The surface that the binder covers on this target, an acyl-CoA thioesterase from a Gammaproteobacteria bacterium, is made of a helix, the exposed edge of a β-sheet and the neighboring loops. It mixes nonpolar patches with acidic side chains and free backbone groups.

The target sequence is: MGDNDQRLLRSDVGEPTVRMMAMPKDANWLGDIFGGWLMSHADIAGAVLAYRRARGKVVTVGVKEFDFSSPVYIGDVVTFFTRITRTGRTSLTVHVRVFAERPGALPGDYIEVASGSFVYVHVDDFGKSVQLPEL

The starting design, a 91-residue minibinder, is: MSEREKENMNHPALQFWAPEVRELIREKLKEISERFGGQEVRLLKALYVENKGKYKVLLMVRIEDGTVAIYWVDAETGELVEDSRTPPANQ

All structures and binding changes described here are computational predictions, not experimental observations. Each round alters the current lead, initially the starting design, and is judged against it.

Round 1 makes Leu47Phe, which is expected to hurt. Leu47 sits on the binder's first strand, against target Met39, Asp43, Thr60 and Val63. Phenylalanine reaches the same residues, but binder Leu58 loses touch with target Gly36, so the larger ring may crowd the fit. Leucine stays.

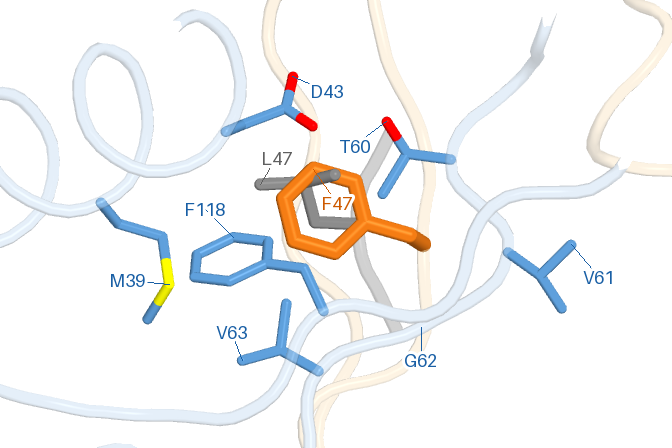
Leu47Phe near target Met39, Asp43, Thr60 and Val63, with the old side chain gray, the new one orange and target residues blue. Only one of the repeated predictions is pictured each time, with dashes for its possible hydrogen bonds; the discussion ignores those that don't recur across predictions.

Round 2 tries Leu47Val, a large predicted loss. Valine still meets target Thr60 and Val63 but no longer reaches Met39 or Asp43 on the helix. Farther along, binder Asn51 and Lys52 lose their contacts with target Glu65. Leucine, which is retained, seems to have the length needed to bridge helix and strand.

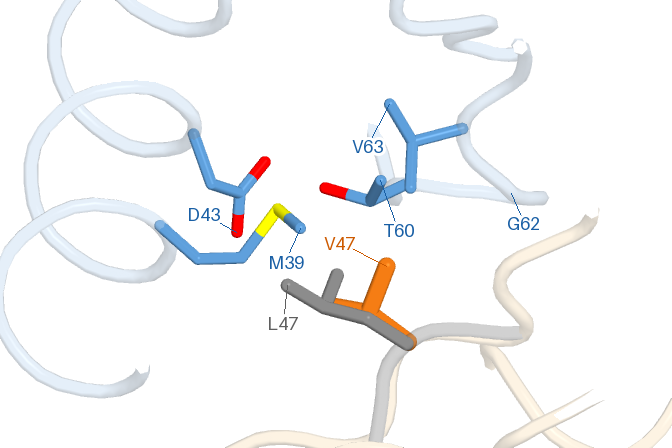
Leu47Val beside target Met39, Asp43, Thr60 and Val63.

In round 3, Lys45Glu is computed to be strongly unfavorable. Lys45, on the same binder strand, forms a salt bridge with target Asp43. Glutamate puts one negative charge beside another, probably turning attraction into repulsion. The lead keeps lysine.

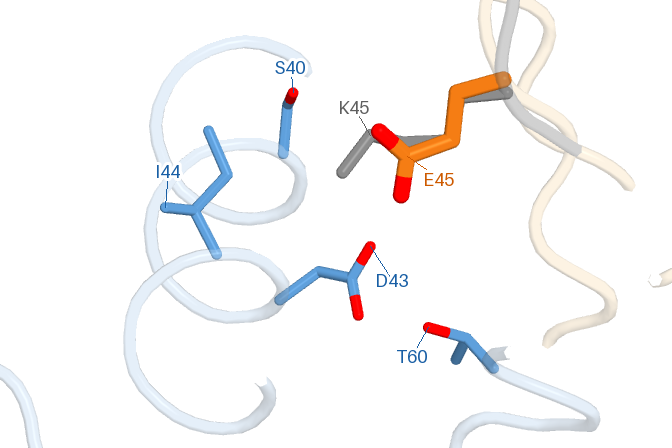
Lys45Glu with target Ser40, Asp43 and Ile44.

Round 4 combines Leu47Ile + Ile70Leu + Trp72Tyr and underperforms in silico. Ile47 gives up target Thr60. On the binder's third strand, Leu70 preserves the contact with target Gly36, while Tyr72 trades tryptophan's packing against Gly36 and Met39 for a hydrogen bond to the Gly36 backbone. Reduced nonpolar coverage is a plausible cause, though no single substitution can be blamed. None is kept.

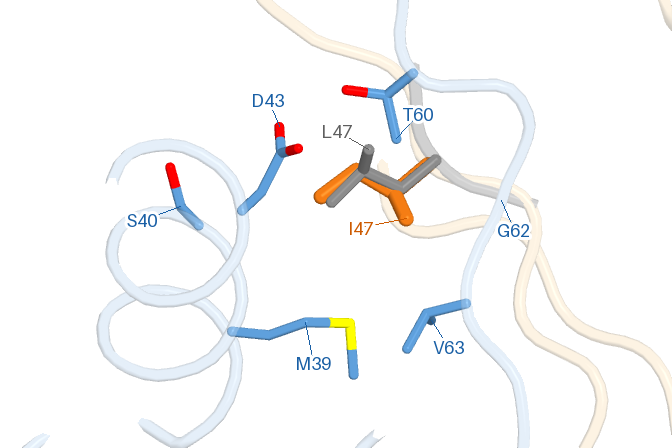
Leu47Ile among target Met39, Asp43, Thr60 and Val63.

Round 5, Phe16His + Lys52Asn + Asp83Met, is expected to give a weaker binder. All three lie in binder loops. Phe16 covers target Val59, Val61 and Val121, whereas the more polar histidine holds only Val61. Asn52 preserves the backbone hydrogen bond to target Glu65. Met83 merely grazes target Gly36, losing aspartate's hydrogen bond to that backbone and its contact with Phe34. Elsewhere, binder Ile70 picks up target Trp37 and binder Gln15 loses its hydrogen bond to target Gly127. The set is dropped.

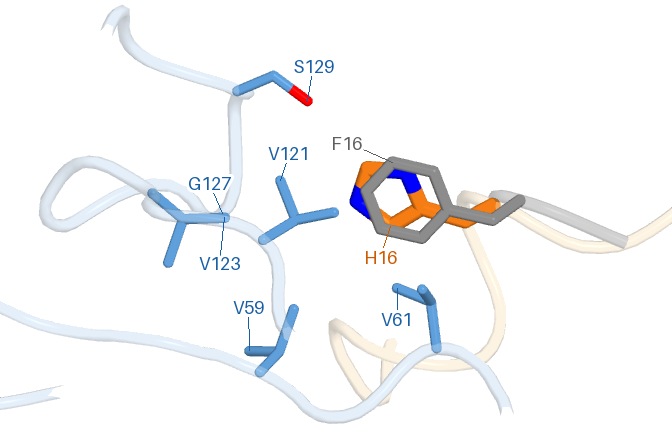
Phe16His facing target Val59, Val61 and Val121.

Glu50Leu, in round 6, is a predicted loss. Binder residue 50 pairs with target Val63 and Glu65 through backbone hydrogen bonds, which survive the substitution. Leucine even removes a like-charge encounter with Glu65, so the contacts do not explain this result. Glutamate remains.

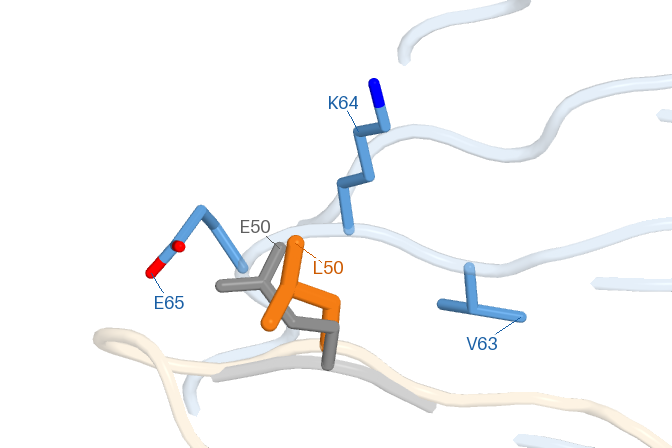
Glu50Leu alongside target Val63, Lys64 and Glu65.

Round 7 brings Ala13Val + Leu58Ile + Trp72Leu, which is expected to hurt badly. In the lead, binder Ala13 brushes target Val59 and Thr60, while Leu58 on the second strand and Trp72 both rest against target Gly36 and Met39. The variant cannot be placed reliably on the target, so its contacts are unknown. Reshaping the cover over the helix may be responsible, but the substitutions are not separated, and all are discarded.

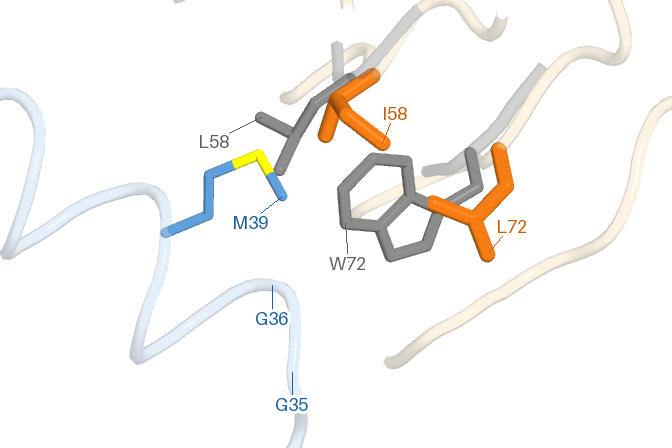
Leu58Ile and Trp72Leu near target Gly35, Gly36 and Met39.

In round 8, Asn51Lys outperforms in silico. Asn51, at the end of the binder's first strand, hydrogen-bonds to the backbone of target Glu65 and Phe66. Lysine gives up those bonds, stays against Glu65 and forms a salt bridge with target Asp67. A long, positive side chain appears to suit this acidic loop. The variant becomes the current lead.

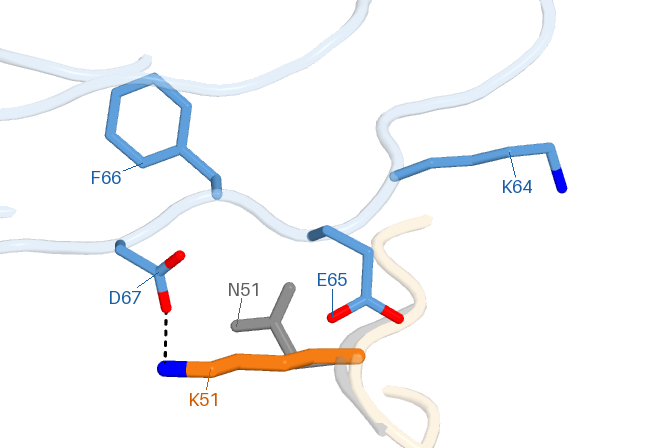
Lys51 replacing Asn51 beside target Glu65, Phe66 and Asp67.

Round 9 tests Asp83Val, and the computed effect is sharply unfavorable. Asp83 touches target Gly36 and hydrogen-bonds to its backbone, which a valine side chain cannot do. Valine makes no lasting contact, the binder shifts, and binder Pro12 and Trp72 lose target Val59 and Gly36, respectively. Aspartate likely helps fix the binder's position, and it stays.

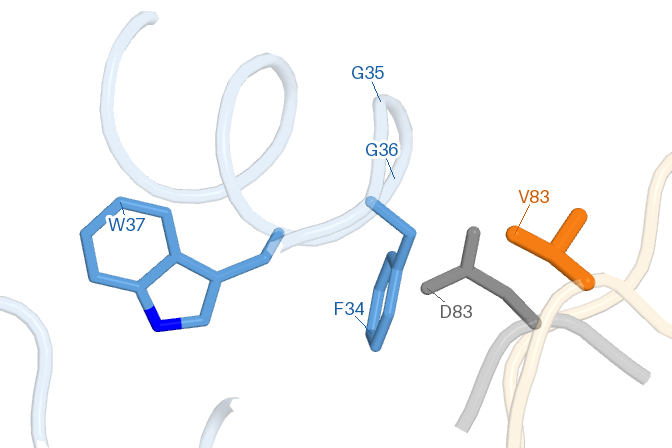
Asp83Val by target Phe34, Gly35, Gly36 and Trp37.

With Lys45Asn, round 10 is expected to yield a weaker binder. The salt bridge to target Asp43 becomes a hydrogen bond, and binder Pro12 slips off target Val59. The predicted penalty is milder than with glutamate, suggesting that Asp43 prefers a positive partner to a neutral one, and a neutral one to a negative one. Lysine is kept.

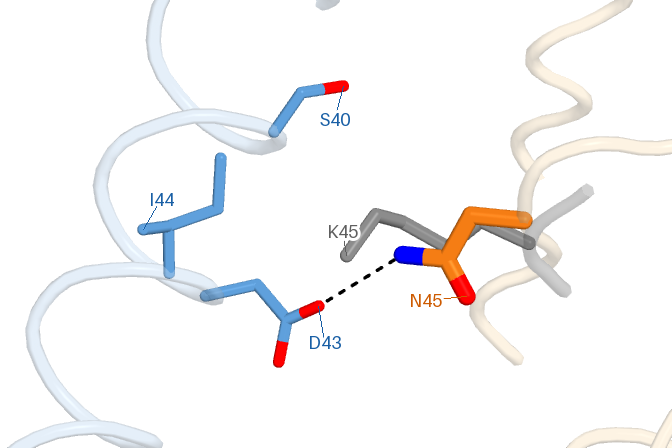
Lys45Asn with target Ser40, Asp43 and Ile44.

Round 11 makes Phe16Val, a large predicted loss. In the current lead, the ring lies against target Val61 and Val121. Valine touches Val59 and Val61 but misses Val121, while binder Pro12 loses Val59 and Gln15 loses its hydrogen bond to target Gly127. Being nonpolar is apparently not enough here without the ring's reach. Phenylalanine remains.

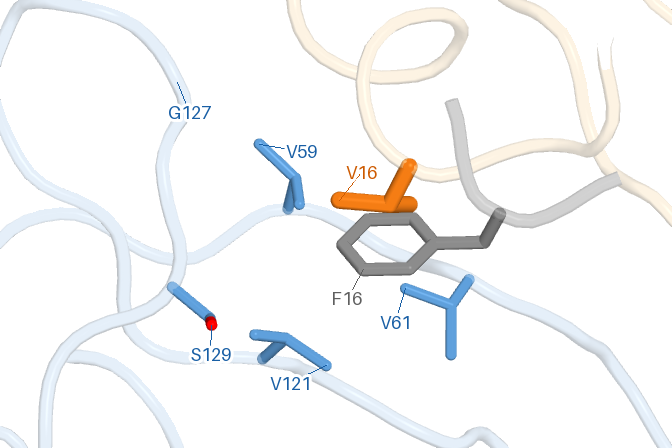
Phe16Val facing target Val59, Val61 and Val121.

Arg4Gln, in round 12, is expected to help. Neither side chain, on the binder's first helix, contacts the target consistently, and the only interface change is that binder Asp83 stops packing against target Gly36. The contacts offer no explanation for the predicted gain. Gln4 joins Lys51 in the current lead.

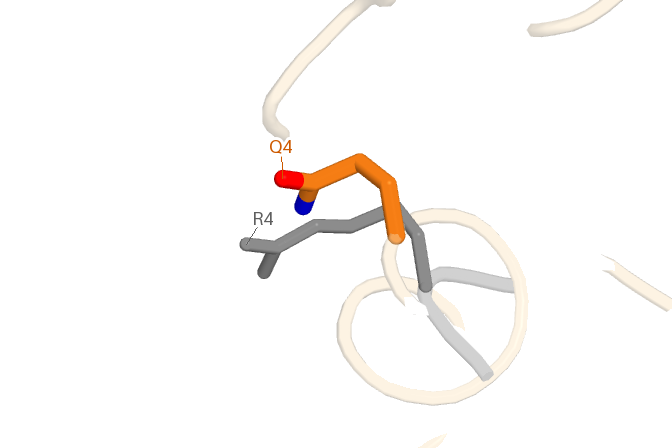
Arg4Gln, with no target residue close enough to be drawn.

Round 13 tries Ile25Val, which is computed to be about neutral. This position on the binder's second helix has no regular contact with the target before or after, consistent with the lack of effect. The lead is unchanged.

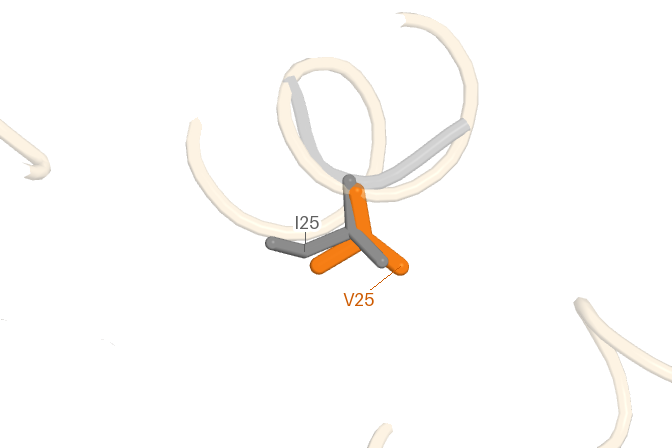
Ile25Val, with no target residue near enough to show.

Round 14 joins Gln15Asp + Phe16His + Asp83Ala and underperforms severely in silico. In the lead, Gln15 skims target Gly127, Phe16 covers target Val59, Val61 and Val121, and Asp83 hydrogen-bonds to target Gly36. No dependable bound arrangement emerges for the variant. Disturbing both loops at once may be too much, although the individual effects are unknown. None is carried forward.

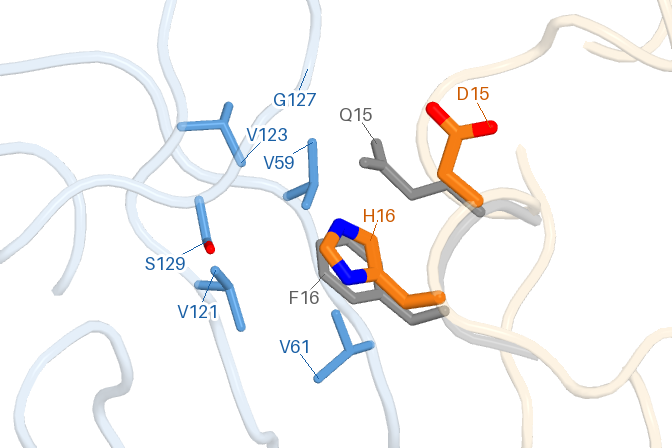
Phe16His and Gln15Asp near target Val59, Val61, Val121 and Gly127.

Round 15 takes Lys52Asn alone, and it is expected to hurt. The backbone hydrogen bond to target Glu65 persists, so direct contacts do not account for the difference. Losing a positive charge near an acidic loop is one possible reason. Lys52 stays.

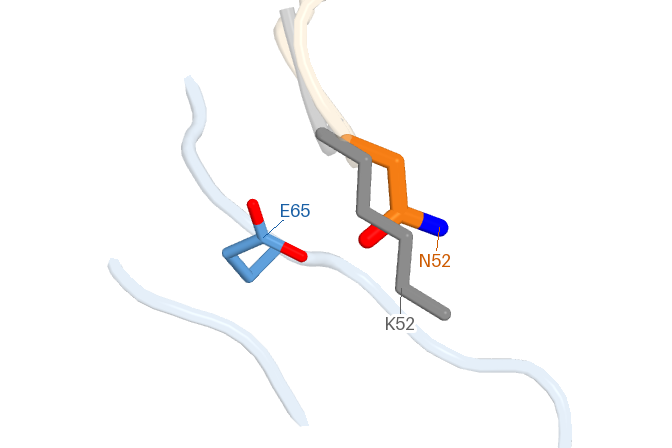
Lys52Asn next to target Glu65.

Round 16, Trp17Met + Val21Ile + Ala89Pro, gives a predicted gain. Met17 lacks tryptophan's hydrogen bond to the target Val61 backbone, and binder positions 21 and 89, in a helix and a loop, have no sustained target contact before or after. Nearby, binder Gln15 settles against target Gly127 and Phe16 extends to target Val123, while Pro12 leaves Val59. The loop may seat better, but no one substitution can take the credit. All three are kept.

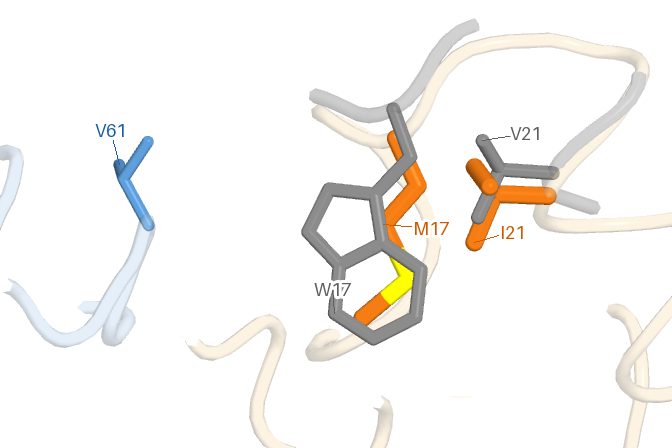
Trp17Met and Val21Ile, shown with target Val61.

This last lead is the best design overall. It carries Arg4Gln + Trp17Met + Val21Ile + Asn51Lys + Ala89Pro, has a confidently modelled interface and is expected to be a much stronger binder than the starting design.

Its sequence is: MSEQEKENMNHPALQFMAPEIRELIREKLKEISERFGGQEVRLLKALYVEKKGKYKVLLMVRIEDGTVAIYWVDAETGELVEDSRTPPPNQ

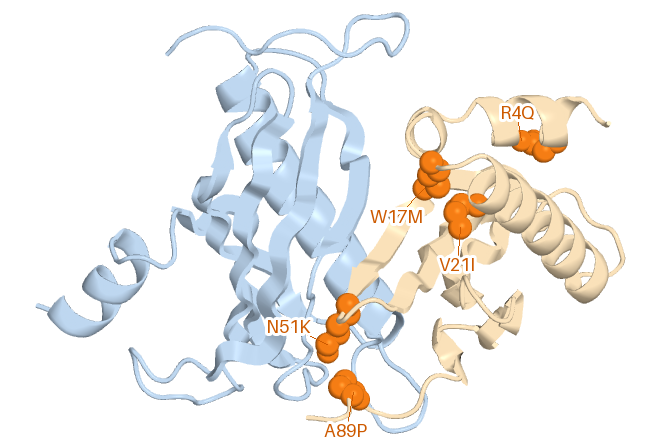
The final complex, with the target pale blue, the binder pale orange and side chains that differ from the start as orange spheres.

For this target, the predictions favor a binder strand that pairs with target Val63 and Glu65 through the backbone of residues 48 and 50. Around it they favor positive side chains: binder Lys45 facing target Asp43, Lys51 reaching Asp67, and Lys52 near Glu65. Nonpolar contacts appear to need the right size, with leucine at binder position 47 spanning target Met39 and Val63, and an aromatic ring like Phe16 covering the target's valine patch. Binder Asp83 supplies a hydrogen bond to the target Gly36 backbone. Binder Leu58, Ile70 and Trp72 cover the same helix, though they were changed only in combinations.

The predictions disfavor a negative or neutral residue at binder position 45, a bulkier or shorter one at 47, a small one at 16 and a nonpolar one at 83. They also favor keeping Glu50 over leucine, despite the like charge beside it.